User: The target is a putative pre-16S rRNA nuclease from Nitrospirales.

Target sequence: MKRALGLDHGEKRIGVSVSDELGLLAHPVDTYHRRSRADDVEYVKSLVHTYDIGTIAIGLPKHMNGDLGTSAKRVTRFIDALAAKLDVTIVAWDERLTTVMATRILQETTRSRKKRTKVVDQVASVLILQSYLDSIREPNRNEVDDG

Starting binder sequence: MSEAKRRLRILLERLLIRLRREKDDEEGQFFIKVQLDAILSNYGYSDEEIEKVIKAVEEKGLEEVIIELIEALQ

All structures and outcomes here are computed predictions, not measurements.

What does R14F+L15R+F30W do to the binder in the first trial?

Reply: It comes out far behind in the prediction and is dropped. In the starting design, R14 and L15 in binder helix 1 rest on the target's L24 and L25, while F30 in helix 2 lies against its I105, T109, V119 and V123. The mutant has no reliable placement, so its contacts are unknown. Charge beside a leucine or an oversized ring could each be a problem.

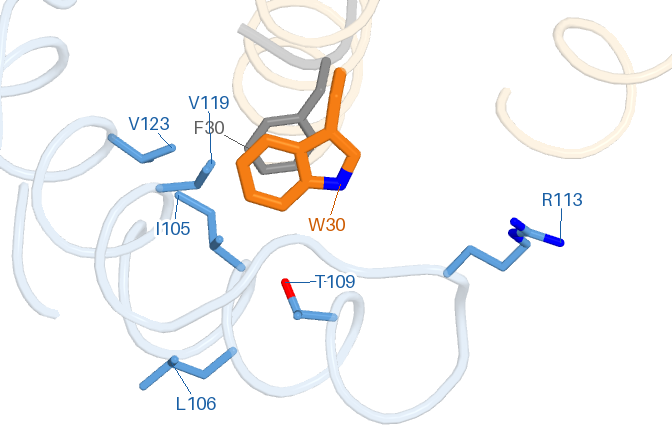
F30W near the target's I105, T109, V119 and V123, with the old side chain gray, the new one orange and target residues blue. Dashes in these pictures mark polar contacts in a single prediction; the text goes by what most predictions agree on, which may be fewer bonds.

User: What about L15F+F30L+I54V?

Reply: Predicted binding is about the same, so the starting design stays. F15 still meets the target's L25, and the smaller L30 settles against its L106 and T109. V54 in helix 3 loses a marginal contact with the target's E108. Position 30 apparently need not be aromatic.

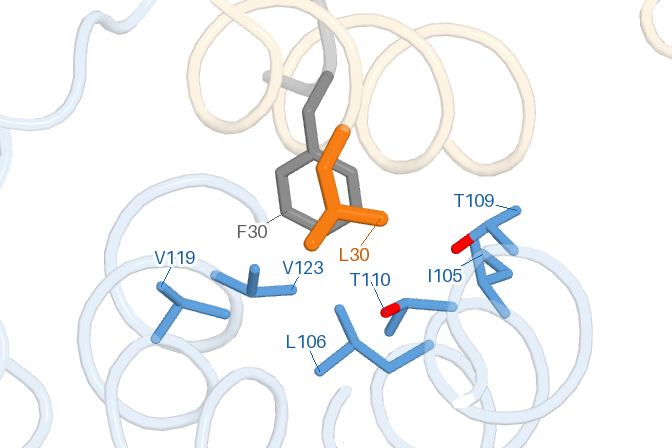
F30L with the target's I105, L106, T109, T110, V119 and V123.

User: And R14H+K33S?

Reply: This pair is predicted to bind better and becomes the best design so far. H14 lies on the target's L24 as the arginine did, S33 in helix 2 gives up a glancing touch on its T109, and the binder's F31 gains its V119. Shedding positive charge near a largely nonpolar surface may help, but the contacts offer no clear explanation.

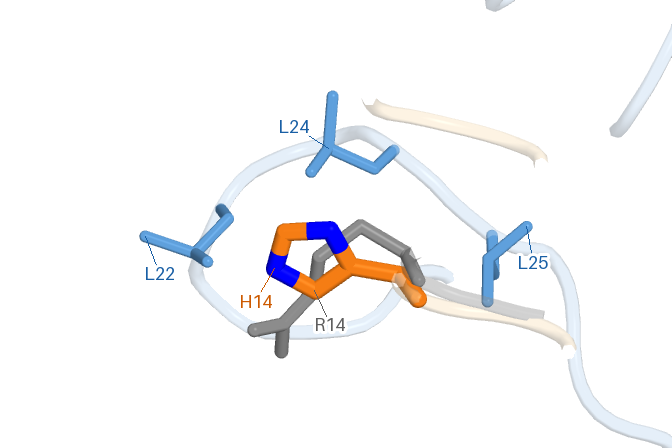
R14H beside the target's L22, L24 and L25.

User: How does E27D+F30Y+N42S fare?

Reply: It comes out behind in the prediction and is discarded. All three sit in helix 2, where E27 touches the target's V119, F30 covers its nonpolar patch and N42 hydrogen-bonds to its D134. The mutant cannot be placed with confidence. Shortened side chains might lose their reach, or the tyrosine hydroxyl might fit poorly.

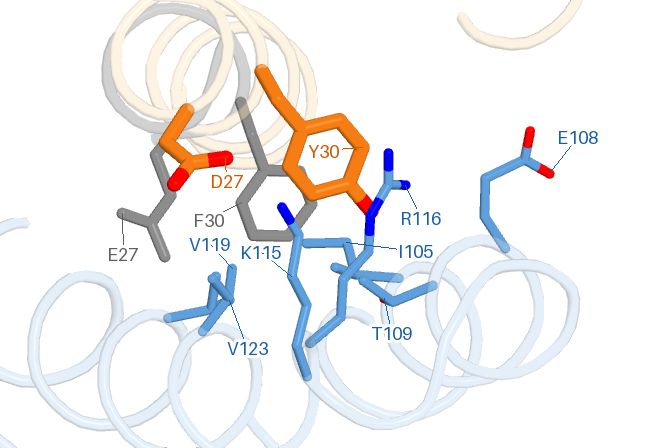
F30Y and E27D near the target's I105, T109, K115, R116, V119 and V123.

User: What does A38Q do alone?

Reply: It is predicted to be harmful and is not kept. A38 in helix 2 rests on the target's Q130. Glutamine also reaches its M101 and L127 and hydrogen-bonds to the L127 backbone, but the binder's N42 stops packing against the target's D134. The longer side chain may disturb the neighbouring fit, so extra contacts do not guarantee a gain.

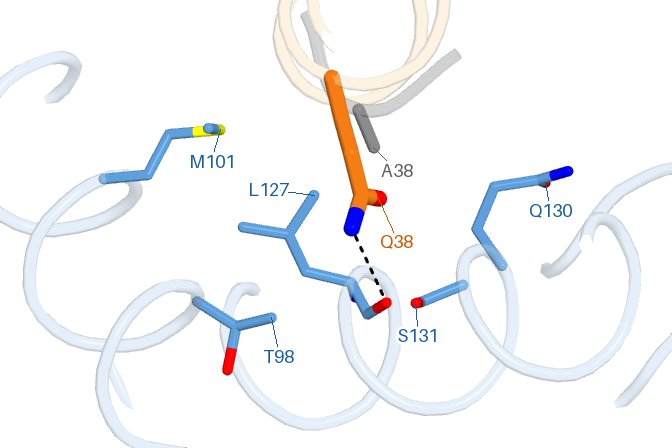
A38Q among the target's T98, M101, L127, Q130 and S131.

User: What happens with F31I+V34A+D37V?

Reply: The prediction puts it ahead, making it the best design so far. On the target, I31 keeps P28 and V126 but lets go of the phenylalanine's V119, Q122 and V123. A34 only grazes V123 and L127, where valine packed, and V37 stays on I105 without the aspartate's salt bridge to R104. The binder shifts, bringing its F30 onto the target's L106 and its Q35 onto V126. A slimmer, less polar face may let helix 2 seat better.

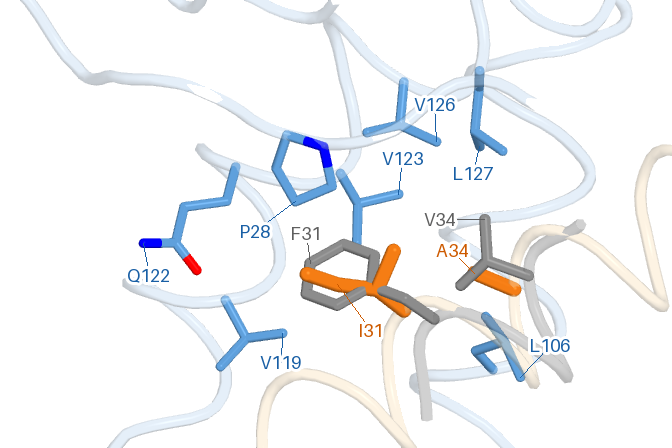
F31I and V34A with the target's P28, V119, Q122, V123, V126 and L127.

User: And I32R+A38Q?

Reply: This is predicted to bind better, and both mutations are carried forward. I32 had no lasting contact, whereas R32 hydrogen-bonds to the target's H27 and to its A26 backbone, replacing the binder's R18 there. A38 had only brushed the target's L127, but Q38 packs against it and bonds to S131 and the T99 backbone. The earlier shift may have given glutamine a more suitable site, or R32 may supply the gain.

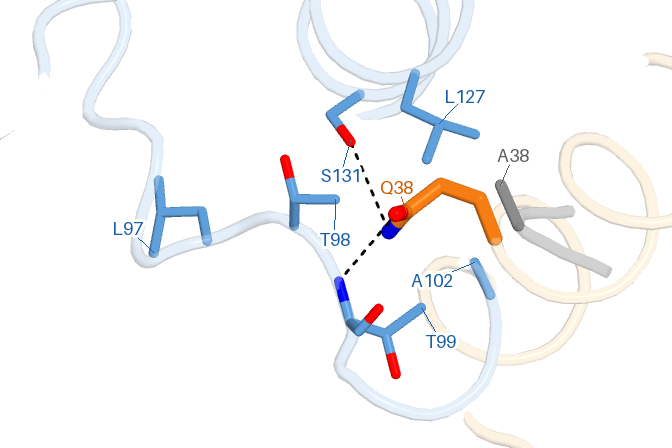
A38Q with the target's L97, T98, T99, A102, L127 and S131.

User: What about R6K+Y43Q?

Reply: The prediction hardly changes, and neither is adopted. K6 in helix 1 loses a faint contact with the target's V144, and Q43 in helix 2 skims its E138 where tyrosine skimmed D134. The binder's Q38 also loses its bond to the target's S131. Both mutated positions seem peripheral.

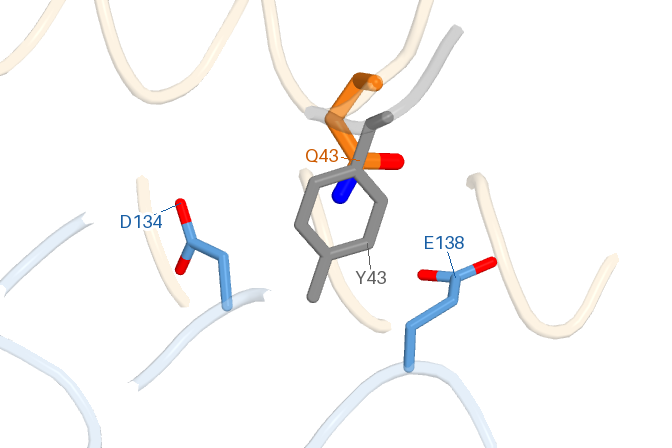
Y43Q near the target's D134 and E138.

User: Does A4R change anything?

Reply: It is predicted to be harmless but no help, so it is left out. Neither alanine nor arginine at this early position in helix 1 makes a lasting contact with the target.

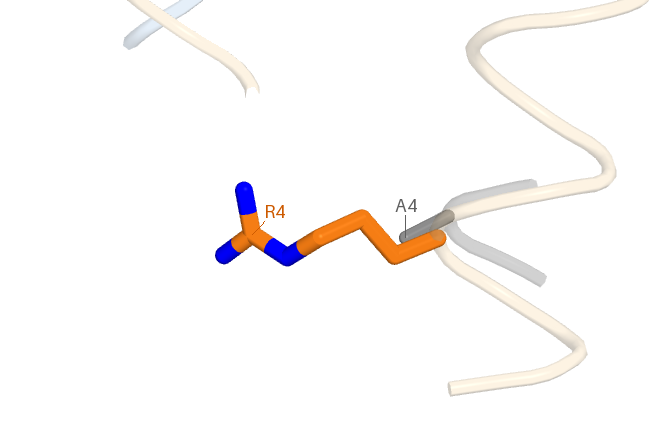
A4R, with no target residue close enough to be drawn.

User: How about R18E+D47E?

Reply: It comes out level in the prediction and is not retained. Position 18 in helix 1 leans on the target's H27 with either charge, and position 47 in helix 3 still just brushes its M101. The H27 contact may depend more on the side chain's carbon stretch than on its tip.

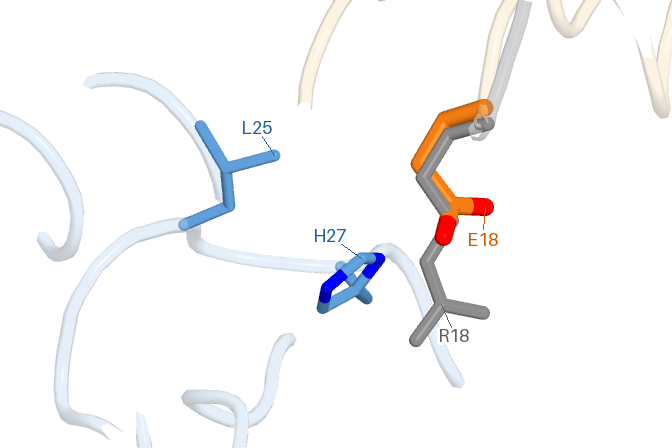
R18E beside the target's L25 and H27.

User: What comes of H14W+Q38E+N42R?

Reply: It is predicted to bind worse and is set aside. W14 keeps the target's L22 and L24 but loses L25. E38 bonds to the target's T98 and S131 but gives up the T99 backbone, and R42 lies against its D134 and S135 without the asparagine's hydrogen bond. Glutamate lacks glutamine's hydrogen-bond donor, which may matter, though no mutation is isolated here.

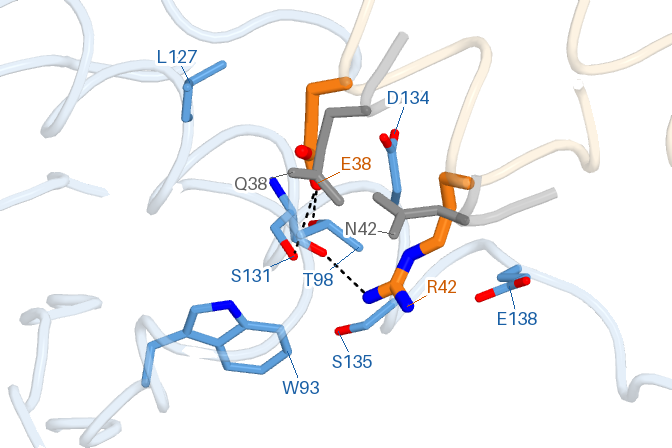
Q38E and N42R with the target's T98, L127, S131, D134, S135 and E138.

User: And A4R+S41Y+E58K?

Reply: This trial comes out ahead in the prediction and gives the best design so far. R4 just reaches the target's E138, and Y41 in helix 2 grazes its L97, where serine rested on T99. E58 in helix 3 had no steady partner, but K58 forms a salt bridge with the target's E108. That pairing of opposite charges is a plausible cause, since A4R alone made no difference, but S41Y could contribute.

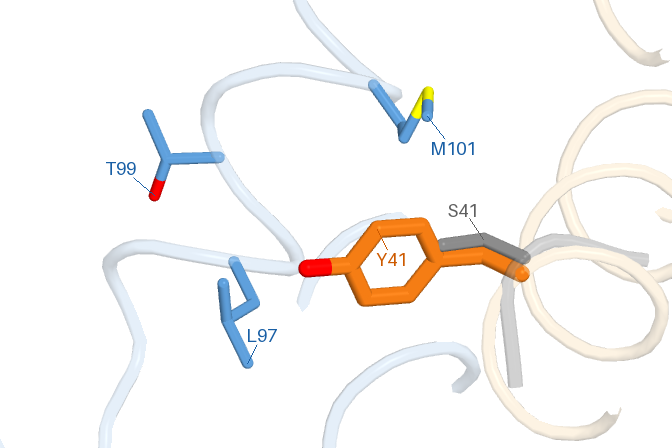
S41Y near the target's L97, T99 and M101.

User: What does L11A+R18T+Q35F do?

Reply: Predicted binding is far worse, and the mutations are dropped. Beforehand, L11 in helix 1 covers the target's L24 and L25, R18 rests on its H27, and Q35 in helix 2 hydrogen-bonds to its Q130 and A26 backbone. No dependable pose emerges afterwards. Alanine offers less nonpolar surface and phenylalanine cannot make those bonds, so several supports may be lost together.

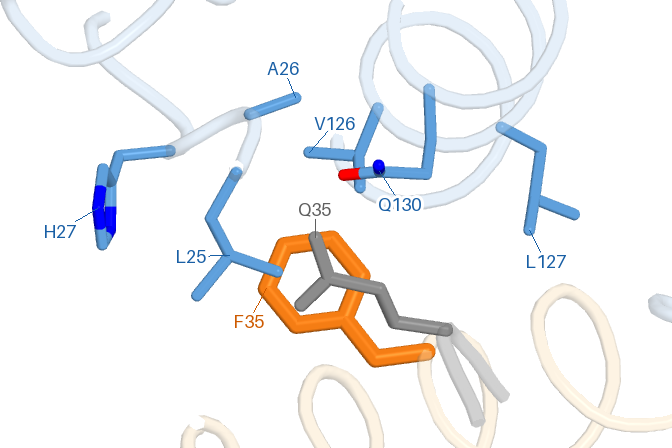
Q35F with the target's L25, A26, H27, V126, L127 and Q130.

User: What about F30K+R32T?

Reply: The prediction is essentially unchanged, so the best design so far stands. K30 trades the ring's broad packing for hydrogen bonds to the target's T110 and T109 backbone. T32 loses the target's A26 and H27, but the binder's R18 takes back the A26 bond and its R7 bonds to the target's R137 backbone. These replacements may offset the losses.

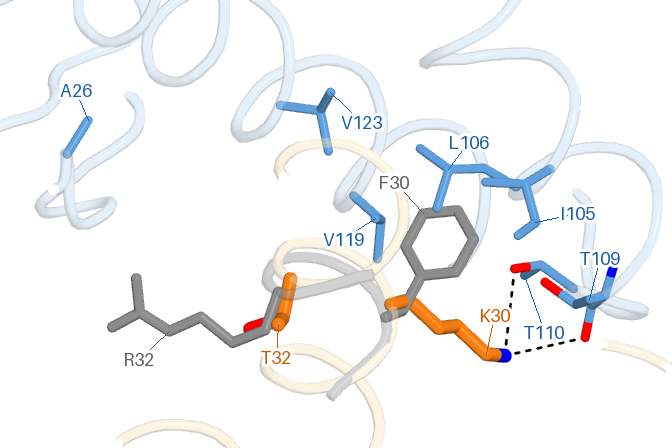
F30K and R32T with the target's A26, I105, L106, T109, T110, V119 and V123.

User: And F30M by itself?

Reply: It is predicted to be helpful and is carried forward. On the target, methionine keeps L106 and T110, leaves I105, T109, V119 and V123, and reaches K115 and R116. The binder's E26 gains the target's K115, its Y43 bonds to E138, and its I54 packs against E108. A flexible, unbranched nonpolar chain may follow this surface better than a rigid ring.

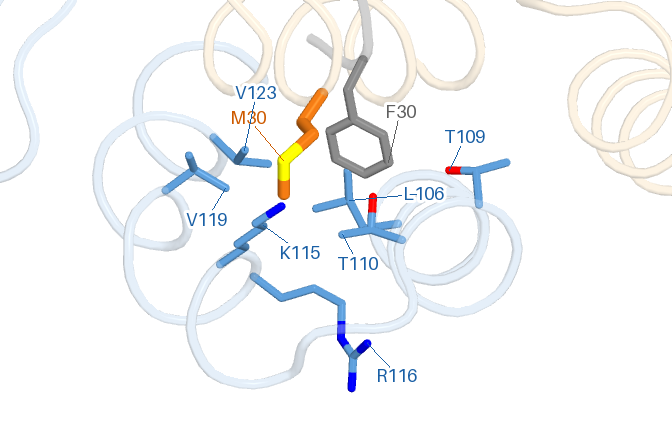
F30M among the target's L106, T109, T110, K115, R116, V119 and V123.

User: How does L11K+E27L+V37R turn out?

Reply: It falls far behind in the prediction and is discarded. K11 still lies on the target's L24 and L25 and adds a salt bridge to its D134, while L27 loses the glutamate's salt bridge to its K118. R37 pairs with the target's E108 but loses A102 and sits near the like-charged R104. The binder's M30 also loses the target's K115 and R116. The new salt bridges seem not to repay the lost one and the charges placed on nonpolar patches.

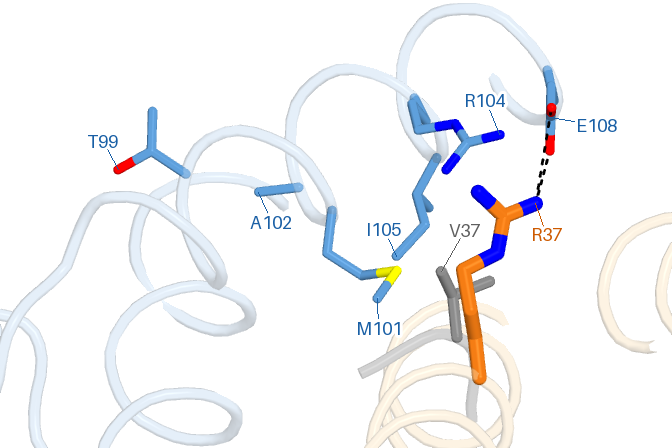
V37R with the target's M101, A102, R104, I105 and E108.

User: What about R4Q+E51D?

Reply: The pair is predicted to be harmless, with no gain, and is not kept. Q4 loses a slight touch on the target's E138. D51 in helix 3 no longer packs on the target's M101 but preserves the salt bridge to its R104, so either acid appears to serve.

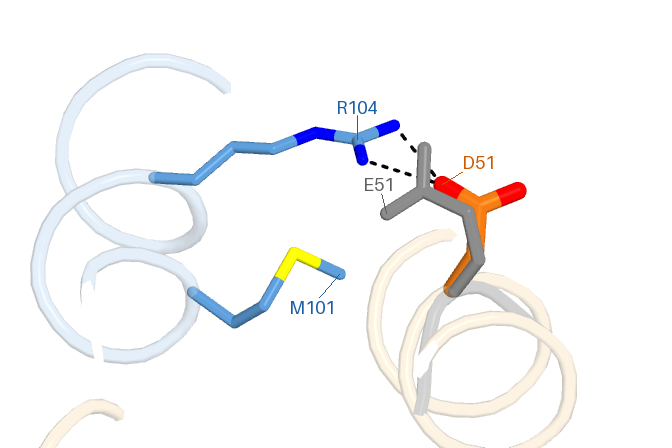
E51D beside the target's M101 and R104.

User: And Y43V?

Reply: Predicted binding stays about the same, and tyrosine remains. Valine loses the packing on the target's D134 and E138 and the hydrogen bond to E138, while the binder's I10 gains the target's L24. Those tyrosine contacts appear dispensable, perhaps because they lie at the interface's edge.

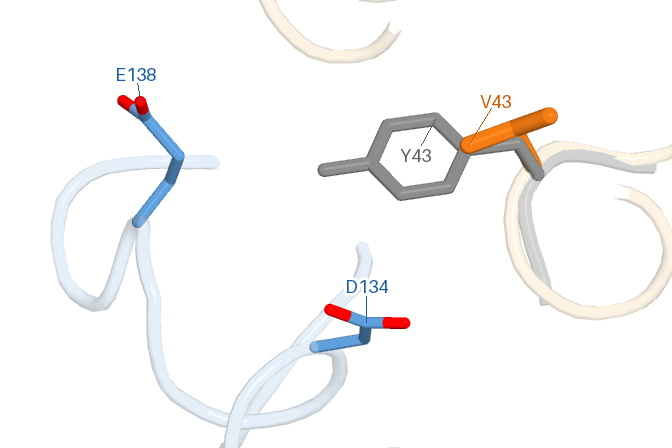
Y43V near the target's D134 and E138.

User: What does E27D+Y41A do?

Reply: It comes out even in the prediction and is not adopted. D27 keeps the salt bridge to the target's K118 and the contact with its V119, and A41 rests on its T99 as tyrosine does in the best design so far. The ring seems unnecessary, which further points to K58 as the likely source of the earlier gain.

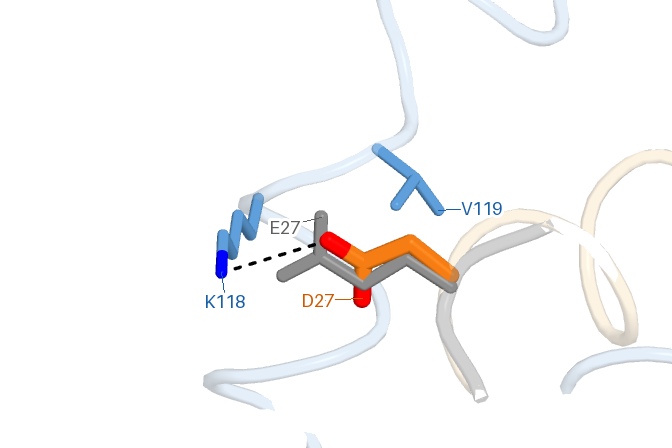
E27D with the target's K118 and V119.

User: Which design is best overall?

Reply: It is the one from the F30M trial, which is predicted to bind far better than the start, with a confidently modelled interface. It carries A4R+R14H+F30M+F31I+I32R+K33S+V34A+D37V+A38Q+S41Y+E58K.

Final binder sequence: MSERKRRLRILLEHLLIRLRREKDDEEGQMIRSAQLVQILYNYGYSDEEIEKVIKAVKEKGLEEVIIELIEALQ

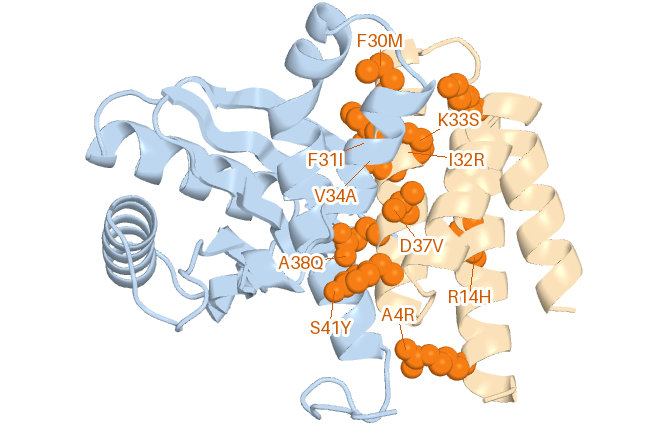
The whole final complex, with the target pale blue, the binder pale orange and side chains that differ from the start as orange spheres.

User: What does this target want from a binder?

Reply: The predictions favor a helix 2 with a nonpolar face of modest bulk. M30, the only gain traced to a single mutation, lies against the target's L106, T110, K115 and R116. The binder's I31 covers the target's P28, V123 and V126, and its A34 and V37 fit the patch formed by the target's M101, A102 and I105.

Further along that helix, the predictions favor neutral amides. Q35 bonds to the target's A26 backbone and Q130, Q38 to its L97 and T99 backbone and S131, and N42 to its D134. Q38 depends on context, appearing in a better design only with the slimmer face and R32.

On the flanks, the binder's L11 and H14 cover the target's L24 and L25, and its I50, I54 and V57 cover the target's M101 and I105. Complementary charges line the rim: binder acids at 26, 27 and 51 meet the target's K115, K118 and R104, while the binder's R7 and K58 meet its E138 and E108. Binder positions 4, 41 and 43 appear tolerant.

The predictions argue against larger aromatics at binder positions 14 and 30, arginine at 15 or 37, and replacing L11, Q35 or N42. Each of these warnings comes from combined mutations, so it marks a risk rather than an established cause.